# Substitutions in a minibinder against a bacterial AB hydrolase-1 domain-containing protein

The binder covers a helical patch on a bacterial AB hydrolase-1 domain-containing protein, where tryptophan, tyrosine and aliphatic side chains lie exposed beside an asparagine and a lysine.

Target sequence: MKILVNGIELFYEISGQGRPLILVHGNGEDHHIFDALVAKLKNHYTCYCVDSRGHGLSSSVAVYSYQSMAEDIIEFIKSLKLSEVAYYGFSDGGIVGLLVASQSKLIKYLMISGANADPDGLKNWAYYLMKIQYYLKKDVKIKMMLEQPHINEYQLAKITAKTLILVGSDDMIKESHTLYLAHNISGSQLMILPNENHSSYIINSAKLAPIILAFLKVA

Starting sequence of the 66-residue binder: MKTTIRVTLKSPSIPPEDLAVVGIGIAIFLNIAENGTEEDRRLTEEFVKEFASDLGVTVEFYYEDD

Predicted complex (target, then binder):
Amino acid sequence: MKILVNGIELFYEISGQGRPLILVHGNGEDHHIFDALVAKLKNHYTCYCVDSRGHGLSSSVAVYSYQSMAEDIIEFIKSLKLSEVAYYGFSDGGIVGLLVASQSKLIKYLMISGANADPDGLKNWAYYLMKIQYYLKKDVKIKMMLEQPHINEYQLAKITAKTLILVGSDDMIKESHTLYLAHNISGSQLMILPNENHSSYIINSAKLAPIILAFLKVA
Amino acid sequence: MKTTIRVTLKSPSIPPEDLAVVGIGIAIFLNIAENGTEEDRRLTEEFVKEFASDLGVTVEFYYEDD
Repeated sequence: MKILVNGIELFYEISGQGRPLILVHGNGEDHHIFDALVAKLKNHYTCYCVDSRGHGLSSSVAVYSYQSMAEDIIEFIKSLKLSEVAYYGFSDGGIVGLLVASQSKLIKYLMISGANADPDGLKNWAYYLMKIQYYLKKDVKIKMMLEQPHINEYQLAKITAKTLILVGSDDMIKESHTLYLAHNISGSQLMILPNENHSSYIINSAKLAPIILAFLKVA
Repeated sequence: MKTTIRVTLKSPSIPPEDLAVVGIGIAIFLNIAENGTEEDRRLTEEFVKEFASDLGVTVEFYYEDD
């Protein structure tokens, strides 16, 4: 399905029934990374798997920013008149979730995996591997990851959504940066998944299903 | 007839994963030096040296002909 937001067409898939759960993928990916996860979640929630601008079946633009992607999600929620929204974002999708939740009260439950508030939150090897990738490919979406976001503690403090922060123990995010997120988002829960890397529990995996269901059920 | 490229590194104390990224950069440089233009080789040499320096690694390239 497609919807016009902010002058572009966003593609999304709907499956299941119940309260709305929006799922947003990472850089260079599309909604299909969630297929295994949604197979478990659709029995409990109406899952909206969104392709961010420049990804999958959504419109491309010349310049990318996490802020524009966040504005797309805000207009998506408003246009579909969704209420009591749960949001799960992986990597870039987690950064987008932080921005949406810091700039609006549209998200009631925020879940993020492998997200950073600043490029300085990435481990050195990860940052410089992305620099190499950009040098070789000149991909504007990789440029976005190298230069953005810059979400400060005052913006994080505006988040009133009940928040779950997830990270693999072998992720590319500095441990100090994960603690910084958890410290500045009031009442947030932090879960470090042992022996998981950045994507191993997300891409084509249903490992998060029991965690998401438990978090949303208790809420 | 090929130019031999010798690479030296000084990397006193950095995490192994940071050093590994420098190694990836050097491997890409060597591929470009063999298969690319002189301009691509020069730009990639500068790029690798600069980011290695940011990680605390000094990389030098020496060009030796037969």

The patch runs from target N124 to L136, and the binder meets it with helices 1 and 2. Each round alters the parent sequence, meaning the best design up to that point, and is judged against it. Every structure and binding outcome described here is a computational prediction, and none is measured.

## 1. L55F

Binder L55, in helix 2, rests against target N124 and Y128, and this round replaces it with phenylalanine. Relative to the parent sequence, predicted binding deteriorates sharply. The variant cannot be placed reliably on the target, so its contacts are unknown. The rigid ring may be too bulky for a space that leucine fits, and L55 stays.

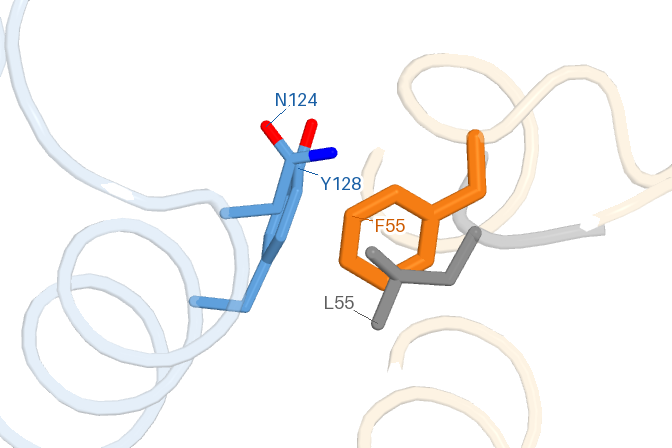
Binder substitution L55F beside target N124 and Y128, with the old side chain in gray, the new one in orange and target residues in blue. The close-ups each come from a single predicted structure, whose polar contacts are dashed; the text goes by what most predictions agree on, which may be fewer bonds.

## 2. D40E

D40E lengthens an acidic side chain in binder helix 2 that only grazes target Y135. The mutant shows enhanced binding in the prediction. E40 is just as marginal a neighbor of Y135, so the contacts do not explain the gain. Glutamate generally suits a helix better than aspartate and may steady this one. D40E is carried forward.

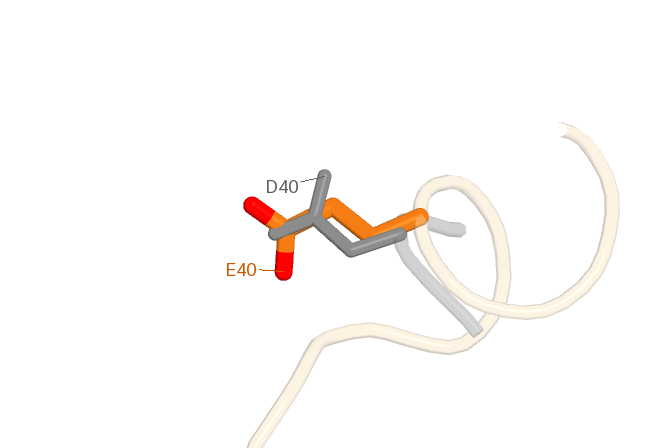
Binder substitution D40E, with no target residue near enough to be drawn.

## 3. E17D/I24V

Both substitutions shorten side chains in binder helix 1, where E17 lies against target W125 and I24 against target I132. Together they leave predicted affinity essentially unaltered. D17 and V24 keep the same partners, and binder V21 gains a contact with target L129. Both positions may tolerate trimming, although opposing effects could also cancel. Neither substitution is kept.

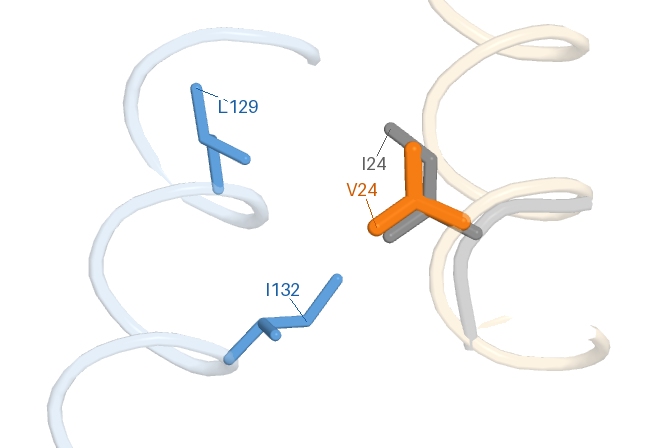
Binder substitution I24V with target L129 and I132.

## 4. Y62V

Binder Y62, in strand 2, has no consistent contact with the target and here becomes valine. Compared with the parent sequence, modelled binding persists about unchanged. V62 also stays out of the interface, and valine is well suited to strands, which probably explains the tolerance. The parent sequence is left as it is.

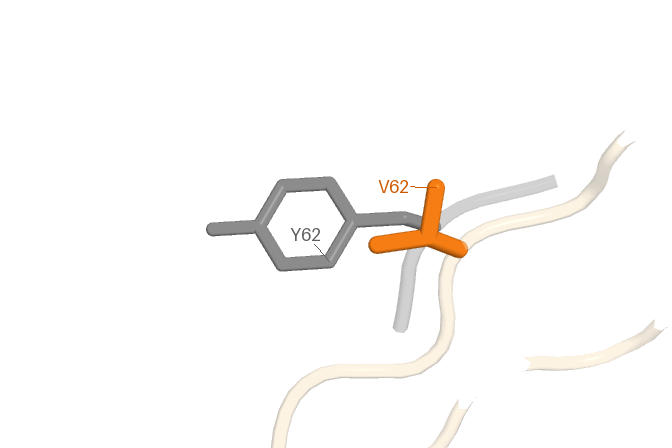
Binder substitution Y62V, with no target residue within drawing range.

## 5. D18T

Binder D18, in helix 1, hydrogen-bonds to target N124 and to the backbone of target W125. In the threonine mutant, predicted binding is greatly diminished, and no dependable bound arrangement emerges. A carboxylate is a good partner for exposed backbone amides near the start of a helix, a role that neutral, branched threonine probably fills poorly. D18 is retained.

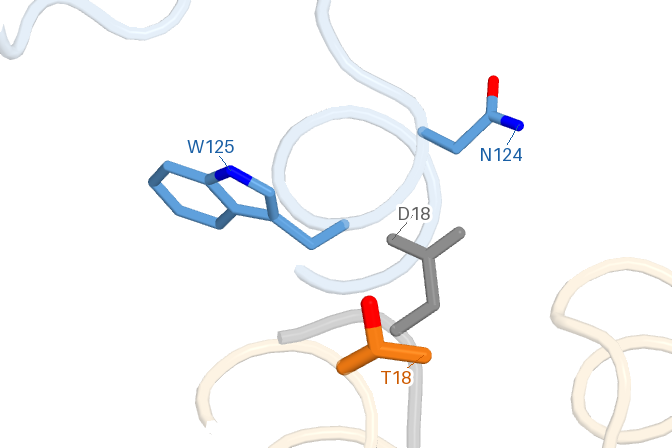
Binder substitution D18T with target N124 and W125.

## 6. I28V

Binder I28, in helix 1, touches target L136, and valine shortens it by one carbon. The change increases the binder's computed affinity for the target. V28 still meets L136, so the partner is the same. A smaller nonpolar group may let the surfaces settle together with less crowding. I28V joins D40E in the parent sequence.

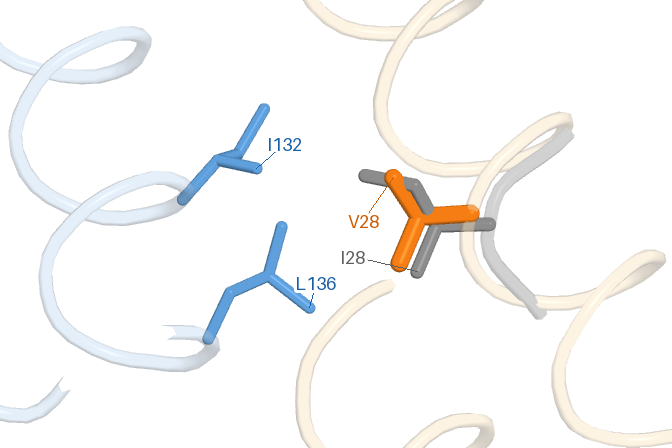
Binder substitution I28V with target I132 and L136.

## 7. F51L

F51L exchanges an aromatic side chain for an aliphatic one where binder helix 2 presses against target Y128 and I132. Relative to the parent sequence, predicted binding improves. L51 engages the same residues, which lie one helical turn apart. Leucine plausibly fits between them more easily than a flat ring while keeping the contact hydrophobic. F51L is carried forward.

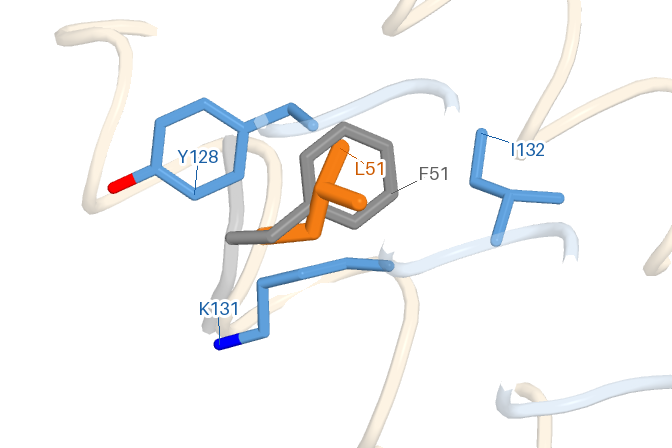
Binder substitution F51L with target Y128, K131 and I132.

## 8. L43A

Binder L43, in helix 2, makes only glancing contact with target Y135 and is cut back to alanine. The mutant's modelled binding is largely preserved. A43 likewise sits at the fringe of Y135, suggesting that the rest of the leucine side chain adds little to the interface. The parent sequence keeps L43.

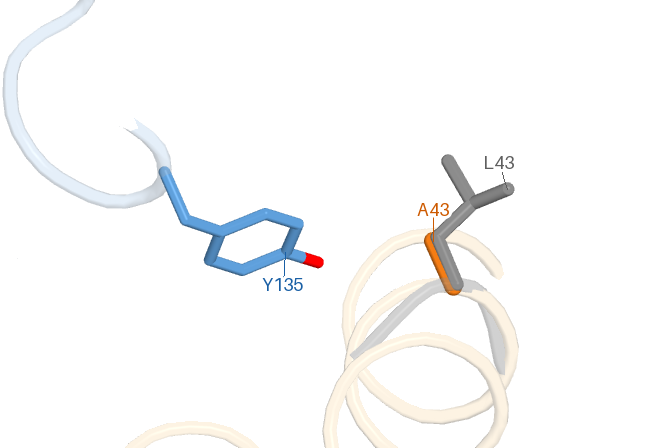
Binder substitution L43A with target Y135.

## 9. T44K

Binder T44, in helix 2, lies against target Y135 and hydrogen-bonds to it through both side chain and backbone. Changing it to lysine greatly decreases predicted affinity. K44 still touches Y135, but those hydrogen bonds disappear, as does the one from binder D18 to target N124. The long, charged side chain probably cannot reproduce the close polar fit of threonine and may shift the binder. T44 stays.

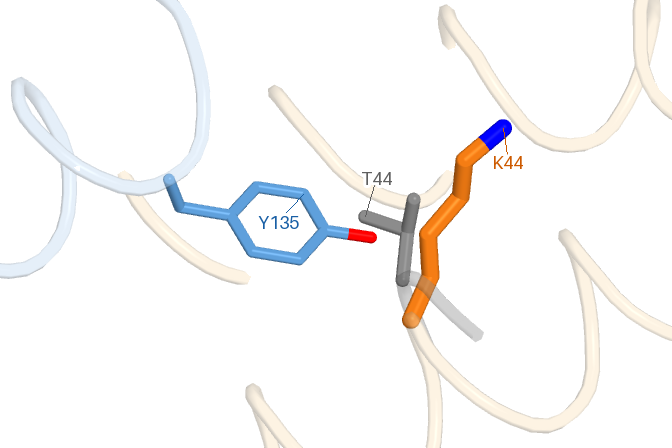
Binder substitution T44K with target Y135.

## 10. F47Q/S53E

This round places glutamine and glutamate in binder helix 2, where F47 spans target K131, I132 and Y135 and S53 has no lasting target contact. Against the parent sequence, computed binding deteriorates severely, and the model gives no trustworthy complex. Loss of the ring is the likelier cause given its location, but this pair alone cannot separate the two effects. Both substitutions are discarded.

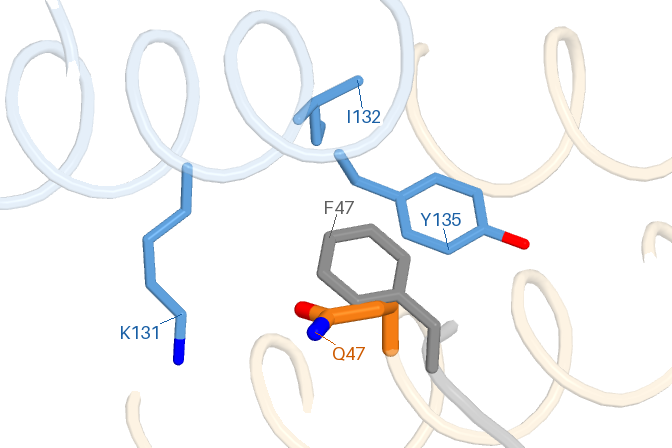
Binder substitution F47Q with target K131, I132 and Y135.

## 11. L55D

L55D puts a short acid in place of the binder leucine that adjoins target N124 and Y128. The mutant's predicted binding is strongly diminished, and its position on the target is uncertain. Aspartate offers the tyrosine little nonpolar surface and is costly to remove from water. Taken with L55F, this suggests that the site needs both the hydrophobicity and the shape of leucine, which is retained.

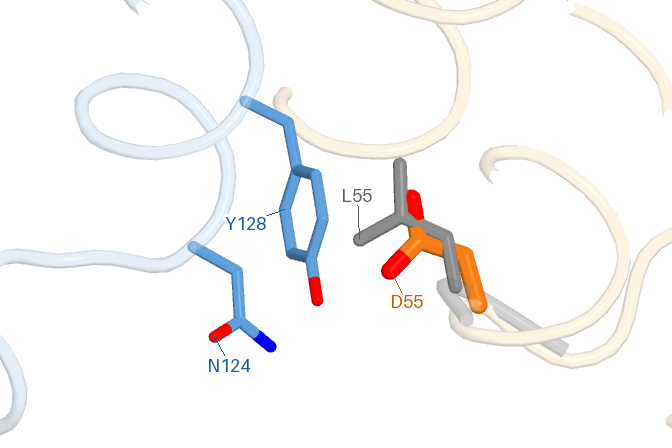
Binder substitution L55D, overlaid on the pose of the parent sequence, with target N124 and Y128.

## 12. V28E

Binder V28, the helix 1 contact for target L136, becomes glutamate. The change greatly decreases expected affinity, and no bound geometry is reliable enough to read contacts from. The target leucine can offer a carboxylate neither a hydrogen bond nor a countercharge, so burying the acid there is probably unfavorable. V28 stays.

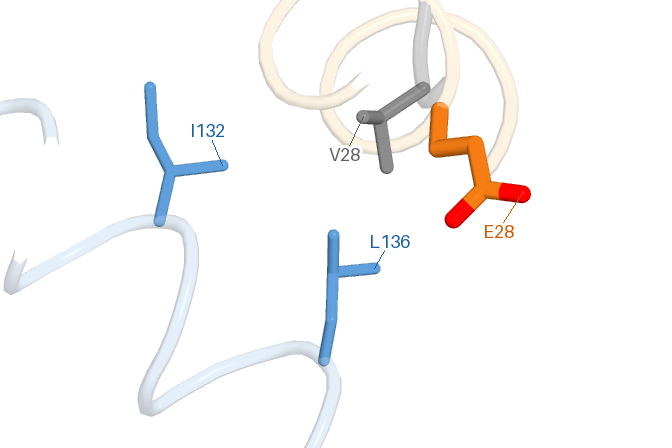
Binder substitution V28E with target I132 and L136.

## 13. F47D

Aspartate replaces binder F47, whose ring lies across target K131, I132 and Y135. Relative to the parent sequence, predicted binding deteriorates steeply, leaving no well-defined complex. An acid could in principle pair with K131, but any such attraction appears unable to make up for the lost nonpolar surface. Aspartate may also weaken helix 2. The substitution is dropped.

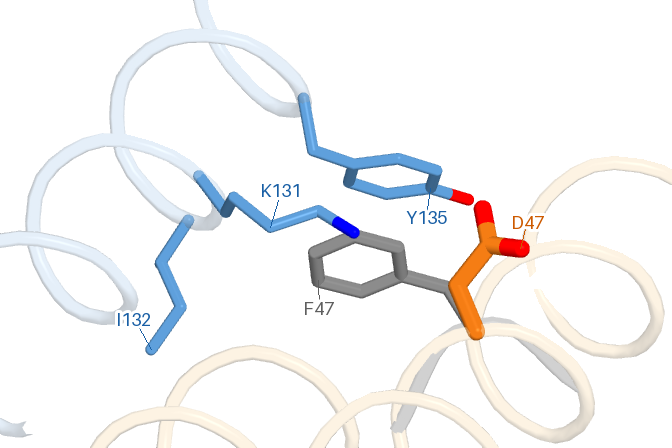
Binder substitution F47D, overlaid on the pose of the parent sequence, with target K131, I132 and Y135.

## 14. F47W

F47W enlarges the binder ring that faces target K131, I132 and Y135. Modelled binding is diminished in this mutant, though less than with aspartate. W47 keeps the same partners and binder V21 gains target L129, but the backbone of binder T44 loses its hydrogen bond to Y135. The indole seems to preserve the packing while disturbing the fit around that tyrosine. F47 is retained.

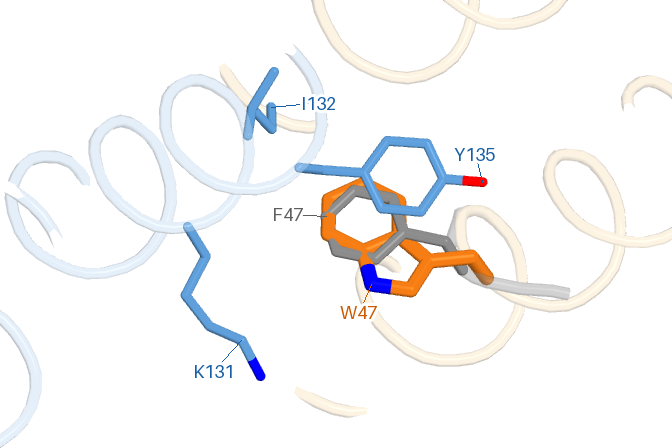
Binder substitution F47W with target K131, I132 and Y135.

## 15. V28F

Phenylalanine replaces binder V28 opposite target L136. This change decreases computed affinity by a large margin. F28 still reaches L136, but binder I24, one turn away, loses contact with target I132. The ring probably props helix 1 away from the surface, consistent with the advantage of valine over the larger isoleucine. The parent sequence keeps V28.

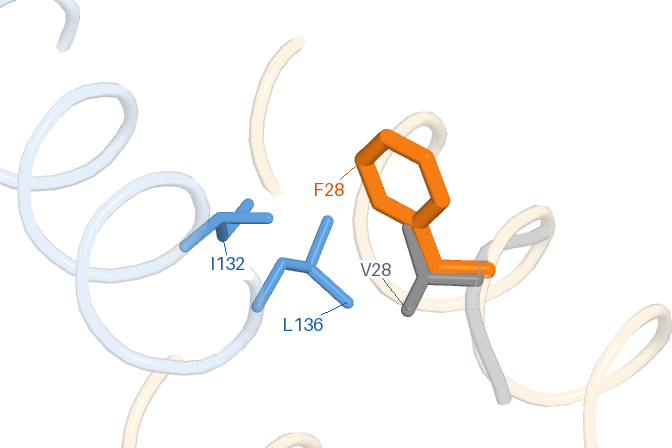
Binder substitution V28F with target I132 and L136.

## 16. F47Q

Glutamine again replaces the binder ring that contacts target K131, I132 and Y135, this time with S53 intact. Compared with the parent sequence, predicted binding deteriorates greatly, and the binder finds no convincing placement. F47Q is therefore sufficient for a loss like that in round 10, although the effect of S53E remains unknown. A flexible polar amide apparently cannot stand in for the ring, and F47 stays.

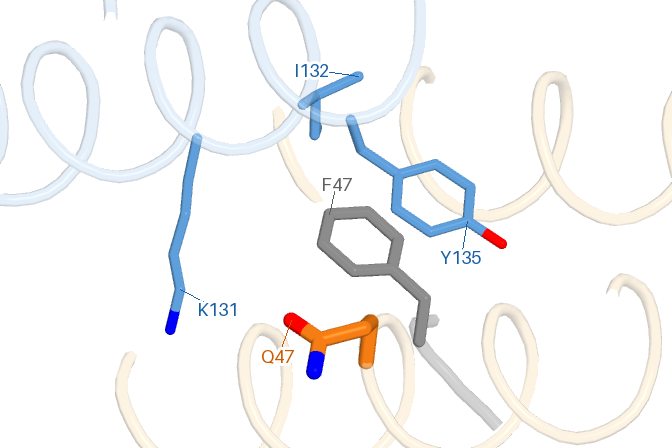
Binder substitution F47Q beside target K131, I132 and Y135.

## 17. E17Q/Y62V

E17Q removes the charge from a binder helix 1 residue lying against target W125, while Y62V alters strand 2 outside the interface. The double mutant shows enhanced predicted binding. Q17 still meets W125, and V62 makes no regular target contact. Binder V21 gains target L129, while binder D18 loses its hydrogen bond to target N124 but keeps the one to the W125 backbone.

Y62V made little difference in round 4, which points toward E17Q, perhaps because a neutral amide is easier to bury against tryptophan. However, that round used an earlier parent sequence, and E17Q is not tested alone. The L129 contact is an insufficient explanation, since it also appears in rounds 3 and 14. Both substitutions are carried forward.

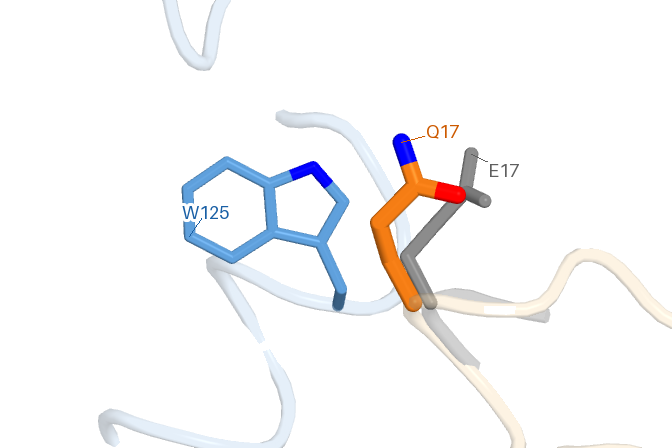
Binder substitution E17Q with target W125.

## The resulting design and the target's preferences

The best design overall is E17Q/I28V/D40E/F51L/Y62V, which is predicted to bind far better than the starting design and has a confidently modelled interface.

Final sequence: MKTTIRVTLKSPSIPPQDLAVVGIGIAVFLNIAENGTEEERRLTEEFVKELASDLGVTVEFVYEDD

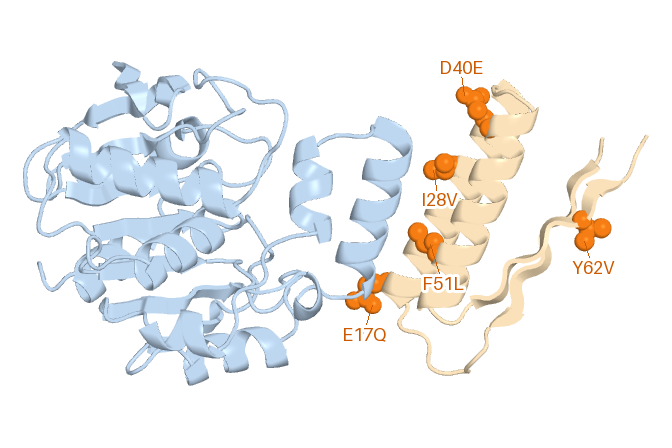
The whole final complex, with the target in pale blue, the binder in pale orange and side chains that differ from the start as orange spheres.

The predictions favor a closely fitted hydrophobic face. On the binder, that means phenylalanine at 47 across target K131, I132 and Y135, leucine at 51 against Y128 and I132, leucine at 55 against N124 and Y128, and a compact valine at 28 against L136. Binder V21 and I24 complete this face, although V21 is never varied and I24 is changed only in a pair.

Short hydrogen-bonding side chains are favored at either end of the patch: binder D18 at the backbone of target W125, and binder T44 at target Y135. Binder D54 also hydrogen-bonds to target Y128, but its importance is untested. At the binder's margins, the predictions prefer glutamate to aspartate at 40 and possibly favor glutamine at 17, while 43 and 62 tolerate smaller residues.

The predictions disfavor acids at binder positions 28, 47 and 55, glutamine at 47, threonine at 18 and lysine at 44. They also disfavor added bulk within the hydrophobic face, strongly for phenylalanine at 28 or 55 and less severely for tryptophan at 47.